Tuning a Minibinder Against a Bacterial Acetyltransferase

The target is the ribosomal-protein-alanine acetyltransferase of [Eubacterium] brachy, or possibly one domain of it. The site spans several strands, the neighboring loops and a short stretch of helix, and it mixes charged side chains with hydrophobic and aromatic ones.

Target sequence: MKEFVFRMAEAKDAQAIYEIEMRTFAKPWSLAAITDEIRSGENSAYAICCEKIGGVKEKTKGDIADTSSEKPFKSDIHANGKYASCDEGYEKVIGYCGIRKILDEGYITNVAVDDRYRGNGIGYRIMEFAEKWAKLKNISFLTLEVRKSNYSAIKLYERCGFLRRGTRENYYPDGESVIMMRKDYK

The starting binder, 63 residues long: SREEVIELIRAYRRGWKAYRKAGKKAAELGLEEEMEEIRKEIAENNKVLDELQKMLEELDEEA

Here is the predicted structure of the unmutated complex.
């Protein structure tokens, strides 16, 4: 089984987020913009999912205990820029959710999951971490905008408890409508 | 005053929403130079928002 870690992004993750952004969107946000959002920390964050490389010692961990596989790698290989921890190998960012807080309102700014990792519940779990951050920041509600035709994203948000709050026609340059969705806390 | 800081935050929140909307439109239309200008405006607006929200927190701590 592949092993996934869900956590809030740190500045070191900005490059990997940017690379997914570049593959996912025709006009990605800049690396500098992503880095600034992560470093804000007080008013913005990225919830991320990482695949542990080295933890791909695969289903042997899932089927049988193999404690030796956690320790073989030495160290932080900083000179090569590959790994942070030897017992986990290294982490590959495969999905993210950006949030910005303004007063008591939270805005989900972008969500992406690497195409090759879709269908594993990653989007839902990333949203869970994003909501934890929102609650820690005393956000009263999260809101987002989604294309009416983006059925999979809408279903994901509904699974997370977001409700449709409005539709605006001709919102996008191609004439597509936007759905505004919101989830209240407390 | 606290209320003045809140009103400024609300103004910059309106700007943030407007710039994000404009950026999405510019990106979808392939307007690369306009998109880059909008990215710079968003970054500056975010910087001001962060400073104002820090000021609000400091005012709330002093009260």
């Amino acid at each position: 089984m592949k092993e996934f870690v869900f956590r809030m992004a740190e500045a070191k993750d900005a490059q990997a987020i940017y690379e997914i952004e570049m593959r996912t969107f025709a006009k990605p946000w800049s690396l500098a913009a992503i880095t600034d959002e992560i470093r804000s920390g007080e008013n913005s964050a990225y919830a991320i999912c990482c695949e542990k490389i080295g933890g791909v010692k695969e289903k042997t961990k899932g089927d049988i205990a193999d404690t030796s596989s956690e320790k073989p790698f030495k160290s932080d290989i900083h000179a090569n820029g590959k790994y942070a921890s030897c017992d986990e190998g290294y982490e590959k960012v495969i999905g993210y959710c950006g949030i910005r807080k303004i007063l008591d309102e939270g805005y989900i700014t972008n969500v992406a999951v690497d195409d090759r990792y879709r269908g594993n519940g990653i989007g839902y779990r990333i949203m869970e971490f994003a909501e934890k951050w929102a609650k820690l920041k005393n956000i009263s509600f999260l809101t987002l905008e989604v294309r009416k035709s983006n059925y999979s994203a809408i279903k994901l948000y509904e699974r997370c408890g977001f409700l449709r709050r409005g539709t605006r026609e001709n919102y996008y340059p191609d004439g597509e409508s936007v759905i505004m969705m919101r989830k209240d806390y407390k | 005053s606290r209320e003045e800081v809140i009103e400024l935050i609300r103004a910059y929140r309106r700007g943030w929403k407007a710039y994000r909307k404009a950026g999405k439109k510019a990106a979808e239309l392939g307007l690369e130079e306009e998109m880059e200008e909008i990215r710079k405006e968003i970054a500056e607006n975010n910087k001001v928002l962060d400073e104002l929200q820090k000021m609000l927190e400091e005012l709330d701590e002093e009260a």

Every structure and binding effect described here is predicted by computation, and none is measured in a laboratory.

The binder meets the site with two helices. Its first helix runs from the target's Ile102 and Leu103, past Tyr107 and Thr109, to Pro173 and Lys27. Its second helix faces the target's Trp29, Glu37, Asn43 and Arg100. Each new design is made from the best design so far and compared with it, and the edited residues always belong to the binder.

If only a gain in binding counts, does Ala27 to Asp together with Met35 to Tyr qualify? It doesn't; predicted binding is flat. The binder's Asp27 rests against the target's Lys27 as the alanine did, without forming a salt bridge. Met35 had no lasting contact, whereas Tyr35 leans on that same lysine and hydrogen-bonds to its backbone. Elsewhere, the binder's Asp50 loses its hydrogen bond to the target's Asn43. Gains and losses may cancel, and neither edit is kept.

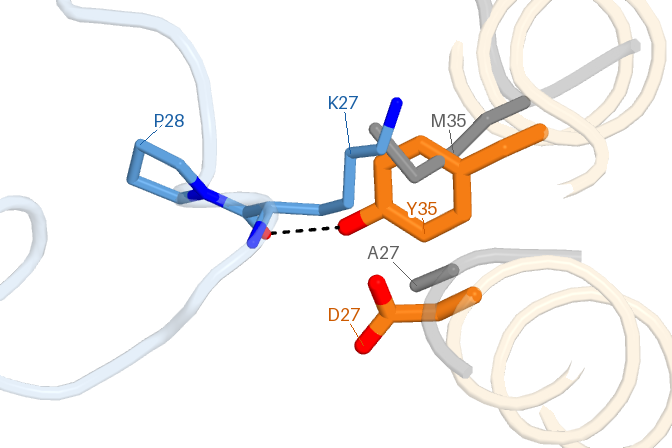
Ala27 to Asp and Met35 to Tyr near the target's Lys27 and Pro28, with old side chains in gray, new ones in orange and target residues in blue. Here and below, any dashes link polar atoms that lie close in one sampled model; the text goes by what most predictions agree on, which may be fewer bonds.

Does Ala27 to Pro improve or worsen binding to the target? It worsens it, according to the prediction. Proline still touches the target's Lys27, and the binder's Glu28 now does too. However, the binder's Arg20 loses its hydrogen bond to the backbone of the target's Thr109, and the binder's Leu29 leaves the target's Pro173. Proline lacks the backbone NH that a helix relies on, so it probably distorts this part of the first helix. The alanine stays.

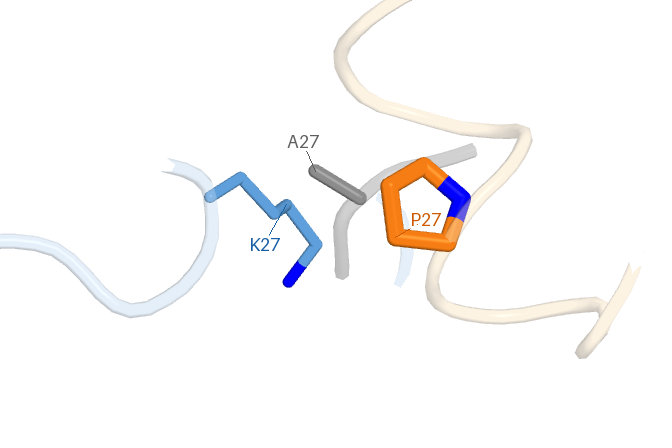
Ala27 to Pro beside the target's Lys27.

In terms of binding, is Leu49 to Ile an improvement or a regression? A predicted regression, so the leucine stays. Either side chain on the second helix lies against the target's Ile102. The binder's Asn46 gains a hydrogen bond to the target's Arg100, while the binder's Gln53 stops leaning on the target's Asn43. Isoleucine branches closer to the backbone and is less comfortable in a helix, which may spoil the fit even though it is just as hydrophobic.

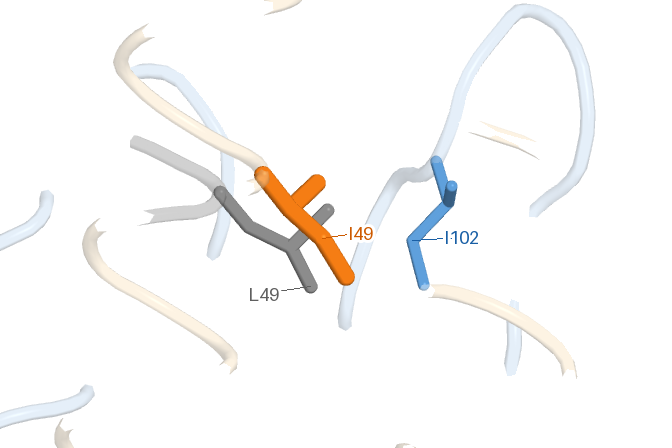
Leu49 to Ile beside the target's Ile102.

Briefly, what do Glu28 to Gln and Leu29 to Ile together do to binding? They are predicted to impair it, and both are dropped. At the binder's position 28, a salt bridge to the target's Arg147 becomes a neutral hydrogen bond, and the close approach to the like-charged target Asp174 disappears. Both positions still touch the target's Pro173. The lost charge pair or the altered branching could be responsible, and this design cannot separate them.

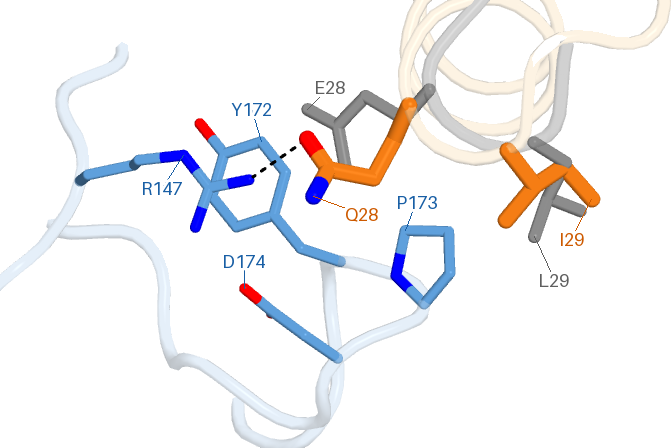
Glu28 to Gln and Leu29 to Ile near the target's Arg147, Pro173 and Asp174.

What is the binding outcome of Ala27 to Asn? A predicted improvement, making this the best design so far. Asparagine keeps the contact with the target's Lys27 and adds a hydrogen bond to its backbone. A small amide suits an exposed loop backbone because it can donate a hydrogen bond, which an alanine side chain cannot. The binder's Glu28 also stops crowding the target's Asp174. These changes seem to outweigh the hydrogen bonds lost from the binder's Arg20 to the target's Thr109 and from the binder's Gln53 to the target's Asn43.

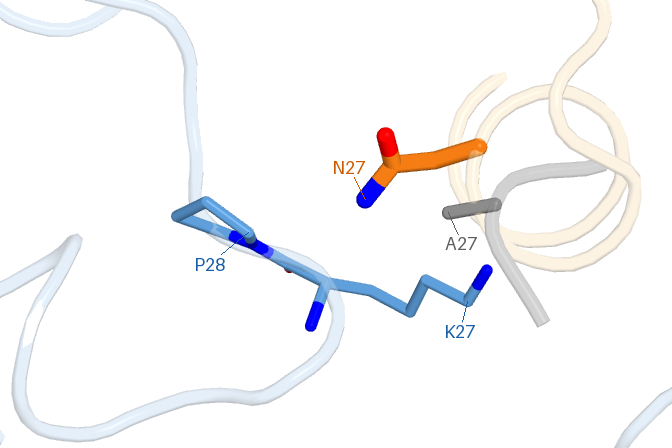
Ala27 to Asn beside the target's Lys27 and Pro28.

Does Ile9 to Leu, combined with Asn27 to Ala, earn a place by improving binding? It doesn't; predicted binding goes down, so Ile9 and Asn27 stay. Leu9 meets the target's Leu103 just as isoleucine did. Ala27 gives up the hydrogen bond to the backbone of the target's Lys27, and the other contacts revert to their earlier pattern. Undoing a favorable edit could account for the decline, so little can be concluded about leucine at position 9.

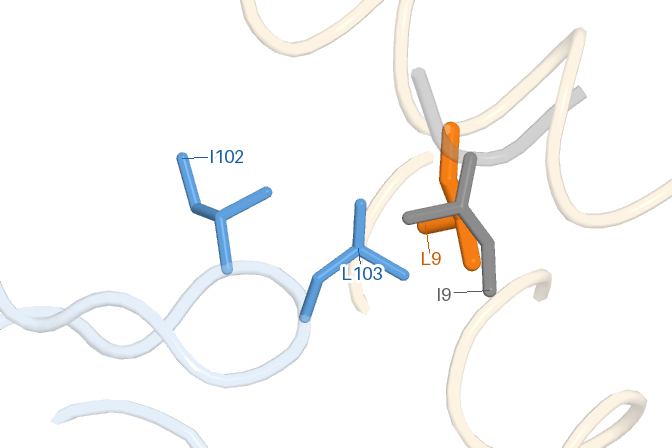
Ile9 to Leu near the target's Ile102 and Leu103.

Do Arg10 to Glu and Arg13 to Leu together help or hurt binding? They hurt it severely in the prediction, and both are discarded. The binder's Arg10 only grazed the target's Leu103, but Arg13 lay along the target's Ile102 and formed a salt bridge with Glu105. After the edits, the binder cannot be placed on the target with confidence. Removing positive charge and adding negative charge near that glutamate is a plausible cause, though neither edit can be blamed alone.

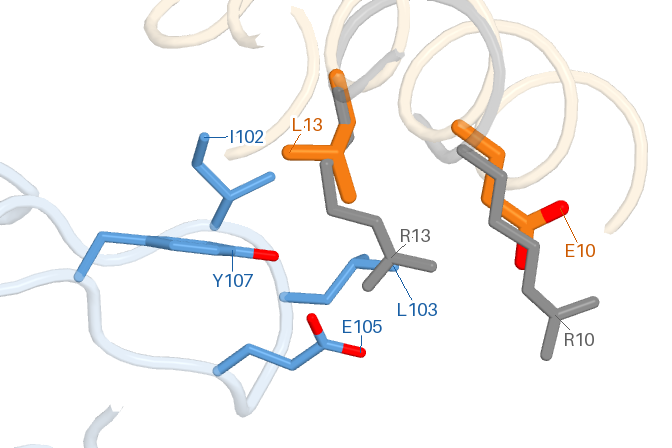
Arg10 to Glu and Arg13 to Leu near the target's Ile102, Leu103, Glu105 and Tyr107.

Is Lys24 to Tyr with Arg39 to Lys a step forward or back from the best design so far? A large step back in predicted binding, so neither is kept. The binder's Lys24 formed a salt bridge with the target's Glu145, while tyrosine merely brushes Glu145 and Pro173. In the best design so far, the binder's Arg39 lies on the target's Ala32 and Ala33 and pairs with Asp36; lysine instead rests on the target's Trp29.

Elsewhere, the binder's Glu32 gains a salt bridge to the target's Lys27, and the binder's Ile42 reaches the target's Trp29. These evidently fail to compensate. The lost charge pairs are the likely cause, but their separate contributions are unknown.

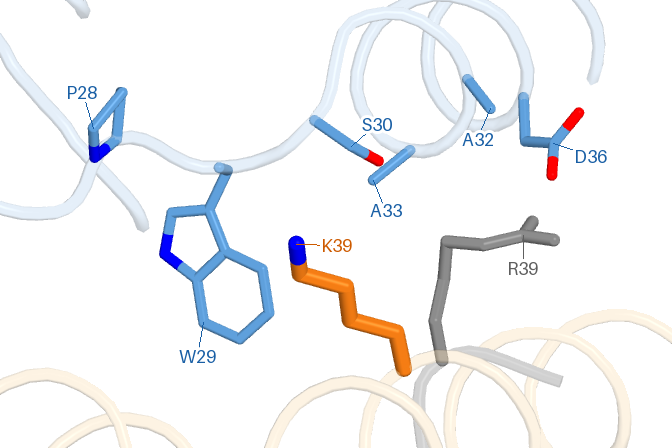
Arg39 to Lys near the target's Trp29, Ala32, Ala33 and Asp36.

In short, what does Glu28 to Gln alone do to binding? It has no real predicted effect, and the glutamate stays. Glutamine again replaces the salt bridge to the target's Arg147 with a hydrogen bond and remains against Pro173, so a neutral polar partner seems sufficient. This casts suspicion on Leu29 to Ile in the earlier pair, although that design had alanine at binder position 27.

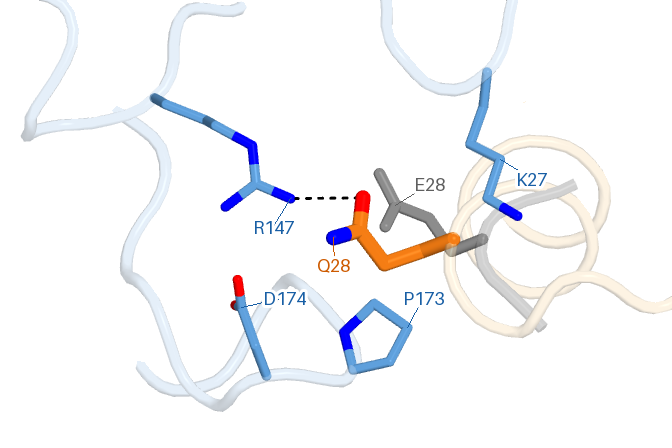
Glu28 to Gln near the target's Arg147, Pro173 and Asp174.

How does binding respond to Asn46 to Glu? With a predicted reduction, so the edit is dropped. The binder's Asn46 rested on the target's Arg100. Glutamate keeps that contact and adds a salt bridge, but it also brings negative charge close to the target's Glu37. The binder's Glu32 pairs with the target's Lys27, and the binder's Gln53 regains its hydrogen bond to the target's Asn43. The added charge may cost more than these contacts return.

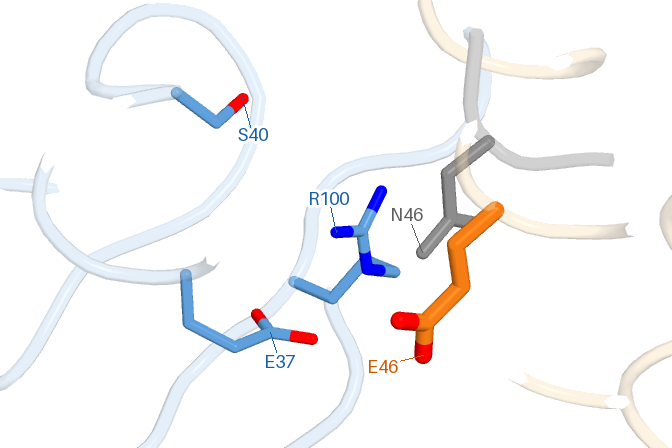
Asn46 to Glu near the target's Glu37, Ser40 and Arg100.

Would Asn46 to Asp pass as a gain in binding? It wouldn't; predicted binding falls, and the asparagine stays. Aspartate forms a salt bridge with the target's Arg100 but loses the packing against it, while the binder's Arg20 recovers its hydrogen bond to the target's Thr109. No close approach to the target's Glu37 appears, so direct repulsion cannot explain both acids. Perhaps either is costly to strip of water here, especially with the binder's own Asp50 one helical turn away.

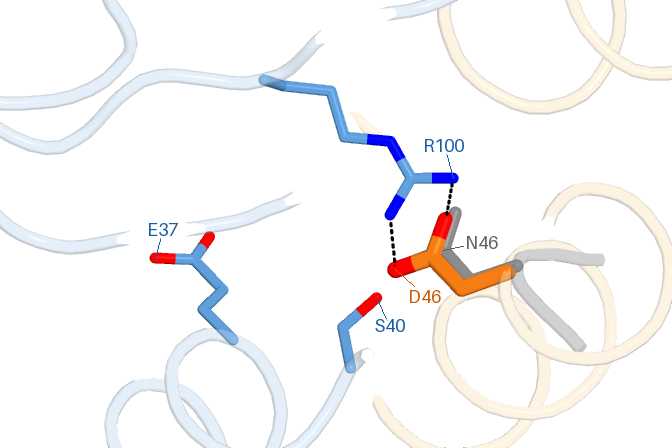
Asn46 to Asp near the target's Glu37, Ser40 and Arg100.

Does Met35 to Glu strengthen or weaken binding? It is predicted to strengthen it, and this becomes the best design so far. Methionine made no lasting contact, and glutamate only skims the target's Trp29. Meanwhile, the binder's Asn27 moves its hydrogen bond from the backbone of the target's Lys27 to that of Pro28. The second helix may settle slightly differently against this loop, but the direct contacts do not explain the gain.

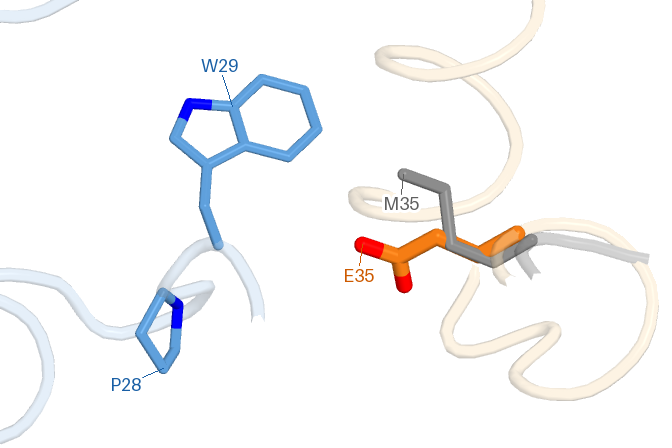
Met35 to Glu near the target's Pro28 and Trp29.

For binding, is Glu7 to Arg an improvement or a regression? Neither; it is predicted to perform on par, and Glu7 stays. This position early in the first helix has no sustained contact with the target before or after, which is probably why even a charge reversal passes unnoticed.

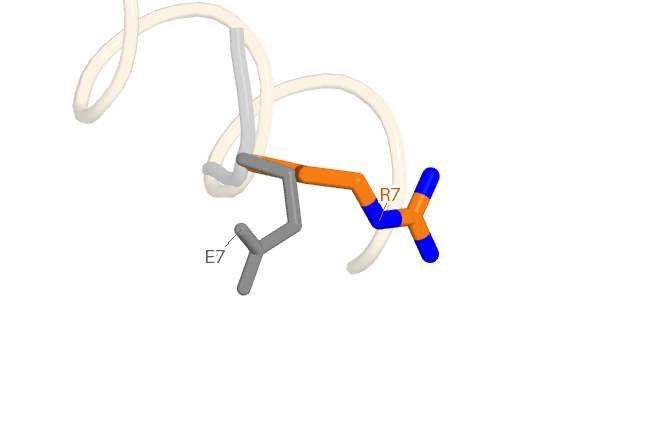
Glu7 to Arg, with no target residue close enough to be drawn.

Briefly, how does Ile9 to Tyr affect binding? It is predicted to impair it greatly, so the isoleucine stays. The binder's Ile9 made a hydrophobic contact with the target's Leu103, and with tyrosine there is no longer a reliable model of the complex. Leucine preserved that contact earlier, which suggests that the spot accommodates a compact aliphatic side chain but not a large ring with a polar tip.

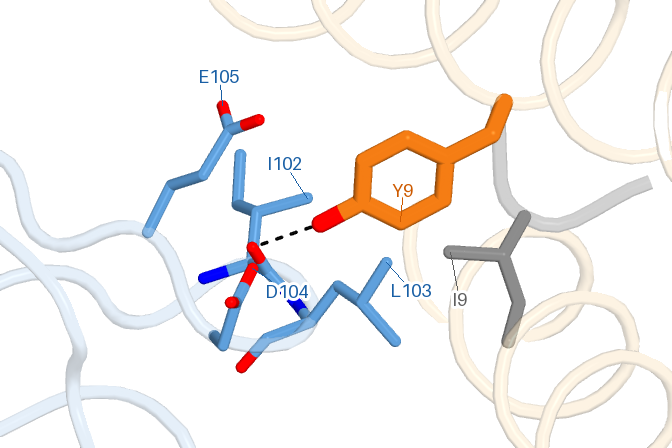
Ile9 to Tyr near the target's Ile102, Leu103, Asp104 and Glu105.

What is the binding outcome of Glu57 to Pro? A large predicted reduction, and the edit is discarded. The binder's Glu57 sat near the like-charged target Glu42. Proline removes that pairing and makes no lasting contact itself, while the binder's Gln53 gains a contact with the target's Ile102. These changes look harmless, so the likelier cause is proline disrupting the second helix just one turn beyond Gln53.

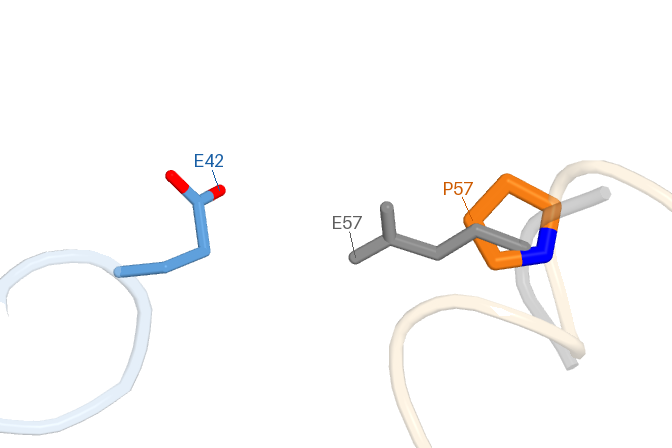
Glu57 to Pro near the target's Glu42.

Judged on better binding alone, does Asp50 to Trp qualify? It doesn't; predicted binding drops sharply, so the aspartate stays. The binder's Asp50 hydrogen-bonded to the target's Ser40 and Asn43 and formed a salt bridge with Arg100. Tryptophan gives all of this up and only grazes the target's Glu42 and Asn43.

The binder's Gln53 also loses its hydrogen bond to the backbone of the target's Lys101, and the binder's Asn46 trades packing on the target's Arg100 for a hydrogen bond. Gains along the first helix, including a salt bridge from Arg20 to the target's Glu145, do not make up the loss. The bulky ring probably cannot fit this polar patch.

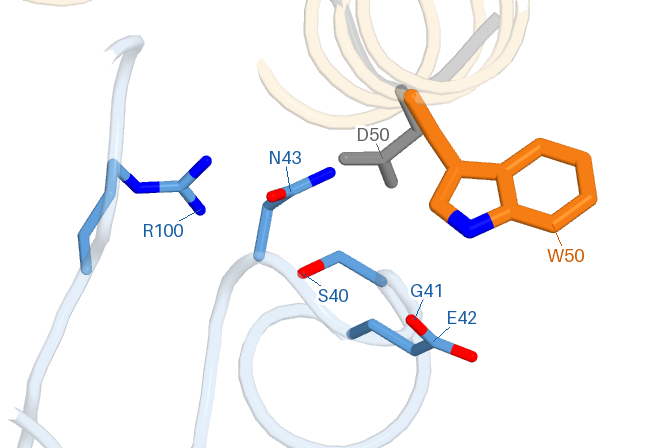
Asp50 to Trp near the target's Ser40, Glu42, Asn43 and Arg100.

Do Lys40 to Leu and Ile42 to Thr together improve or worsen binding? They improve it in the prediction, and both are kept. The binder's position 40 has no lasting target contact with either side chain. Its Ile42 just brushed the target's Glu37, and threonine loses even that. The contacts do not explain the gain, which may come from within the binder and cannot be assigned to either edit.

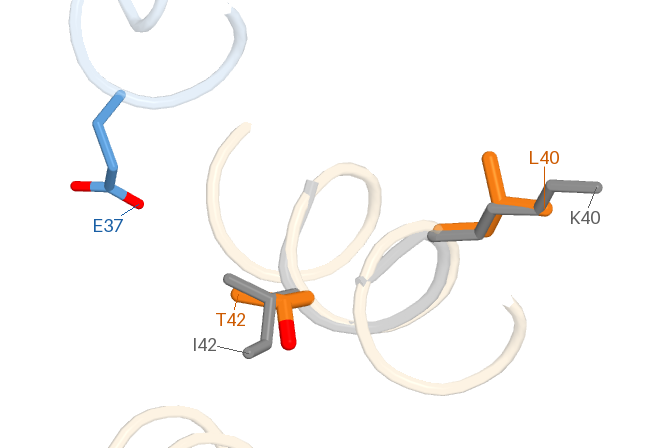
Lys40 to Leu and Ile42 to Thr near the target's Glu37.

That design is the best overall. It carries Ala27 to Asn, Met35 to Glu, Lys40 to Leu and Ile42 to Thr. Its predicted binding is far better than that of the starting design, and its interface is modelled with confidence.

Final sequence: SREEVIELIRAYRRGWKAYRKAGKKANELGLEEEEEEIRLETAENNKVLDELQKMLEELDEEA

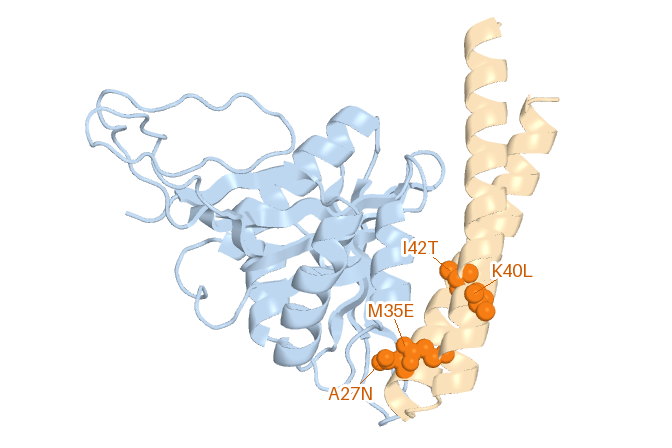
The whole final complex, with the target in pale blue, the binder in pale orange and the side chains that differ from the start as orange spheres.

For this target, the predictions favor aliphatic side chains at the hydrophobic spots: the binder's Ile9 on the target's Leu103, Leu49 on Ile102 and Leu29 on Pro173. The binder's Trp16 lies across the target's Arg100, Ile102, Tyr107 and Thr109, with Lys17, Arg20, Lys21 and Lys25 making further contacts along the first helix, though none of these was edited. The favored designs also keep the binder's Arg13, Lys24 and Arg39 opposite the target's Glu105, Glu145 and Asp36, although each was changed only as part of a pair.

At the polar spots, the predictions favor asparagine at binder position 27 to reach the target's loop backbone, glutamate or glutamine at 28 for the target's Arg147, and neutral asparagine at 46 against the target's Arg100. They favor the small, polar Asp50 by the target's Asn43, next to the binder's Gln53, which bonds to the backbone of the target's Lys101 and Leu103. At the margins they prefer the binder's Glu35 and the Leu40 and Thr42 pair, for reasons the contacts leave open. They disfavor proline within the helices, large aromatics at binder positions 9 and 50, isoleucine at 49, and an acid at 46, even when it gains a salt bridge.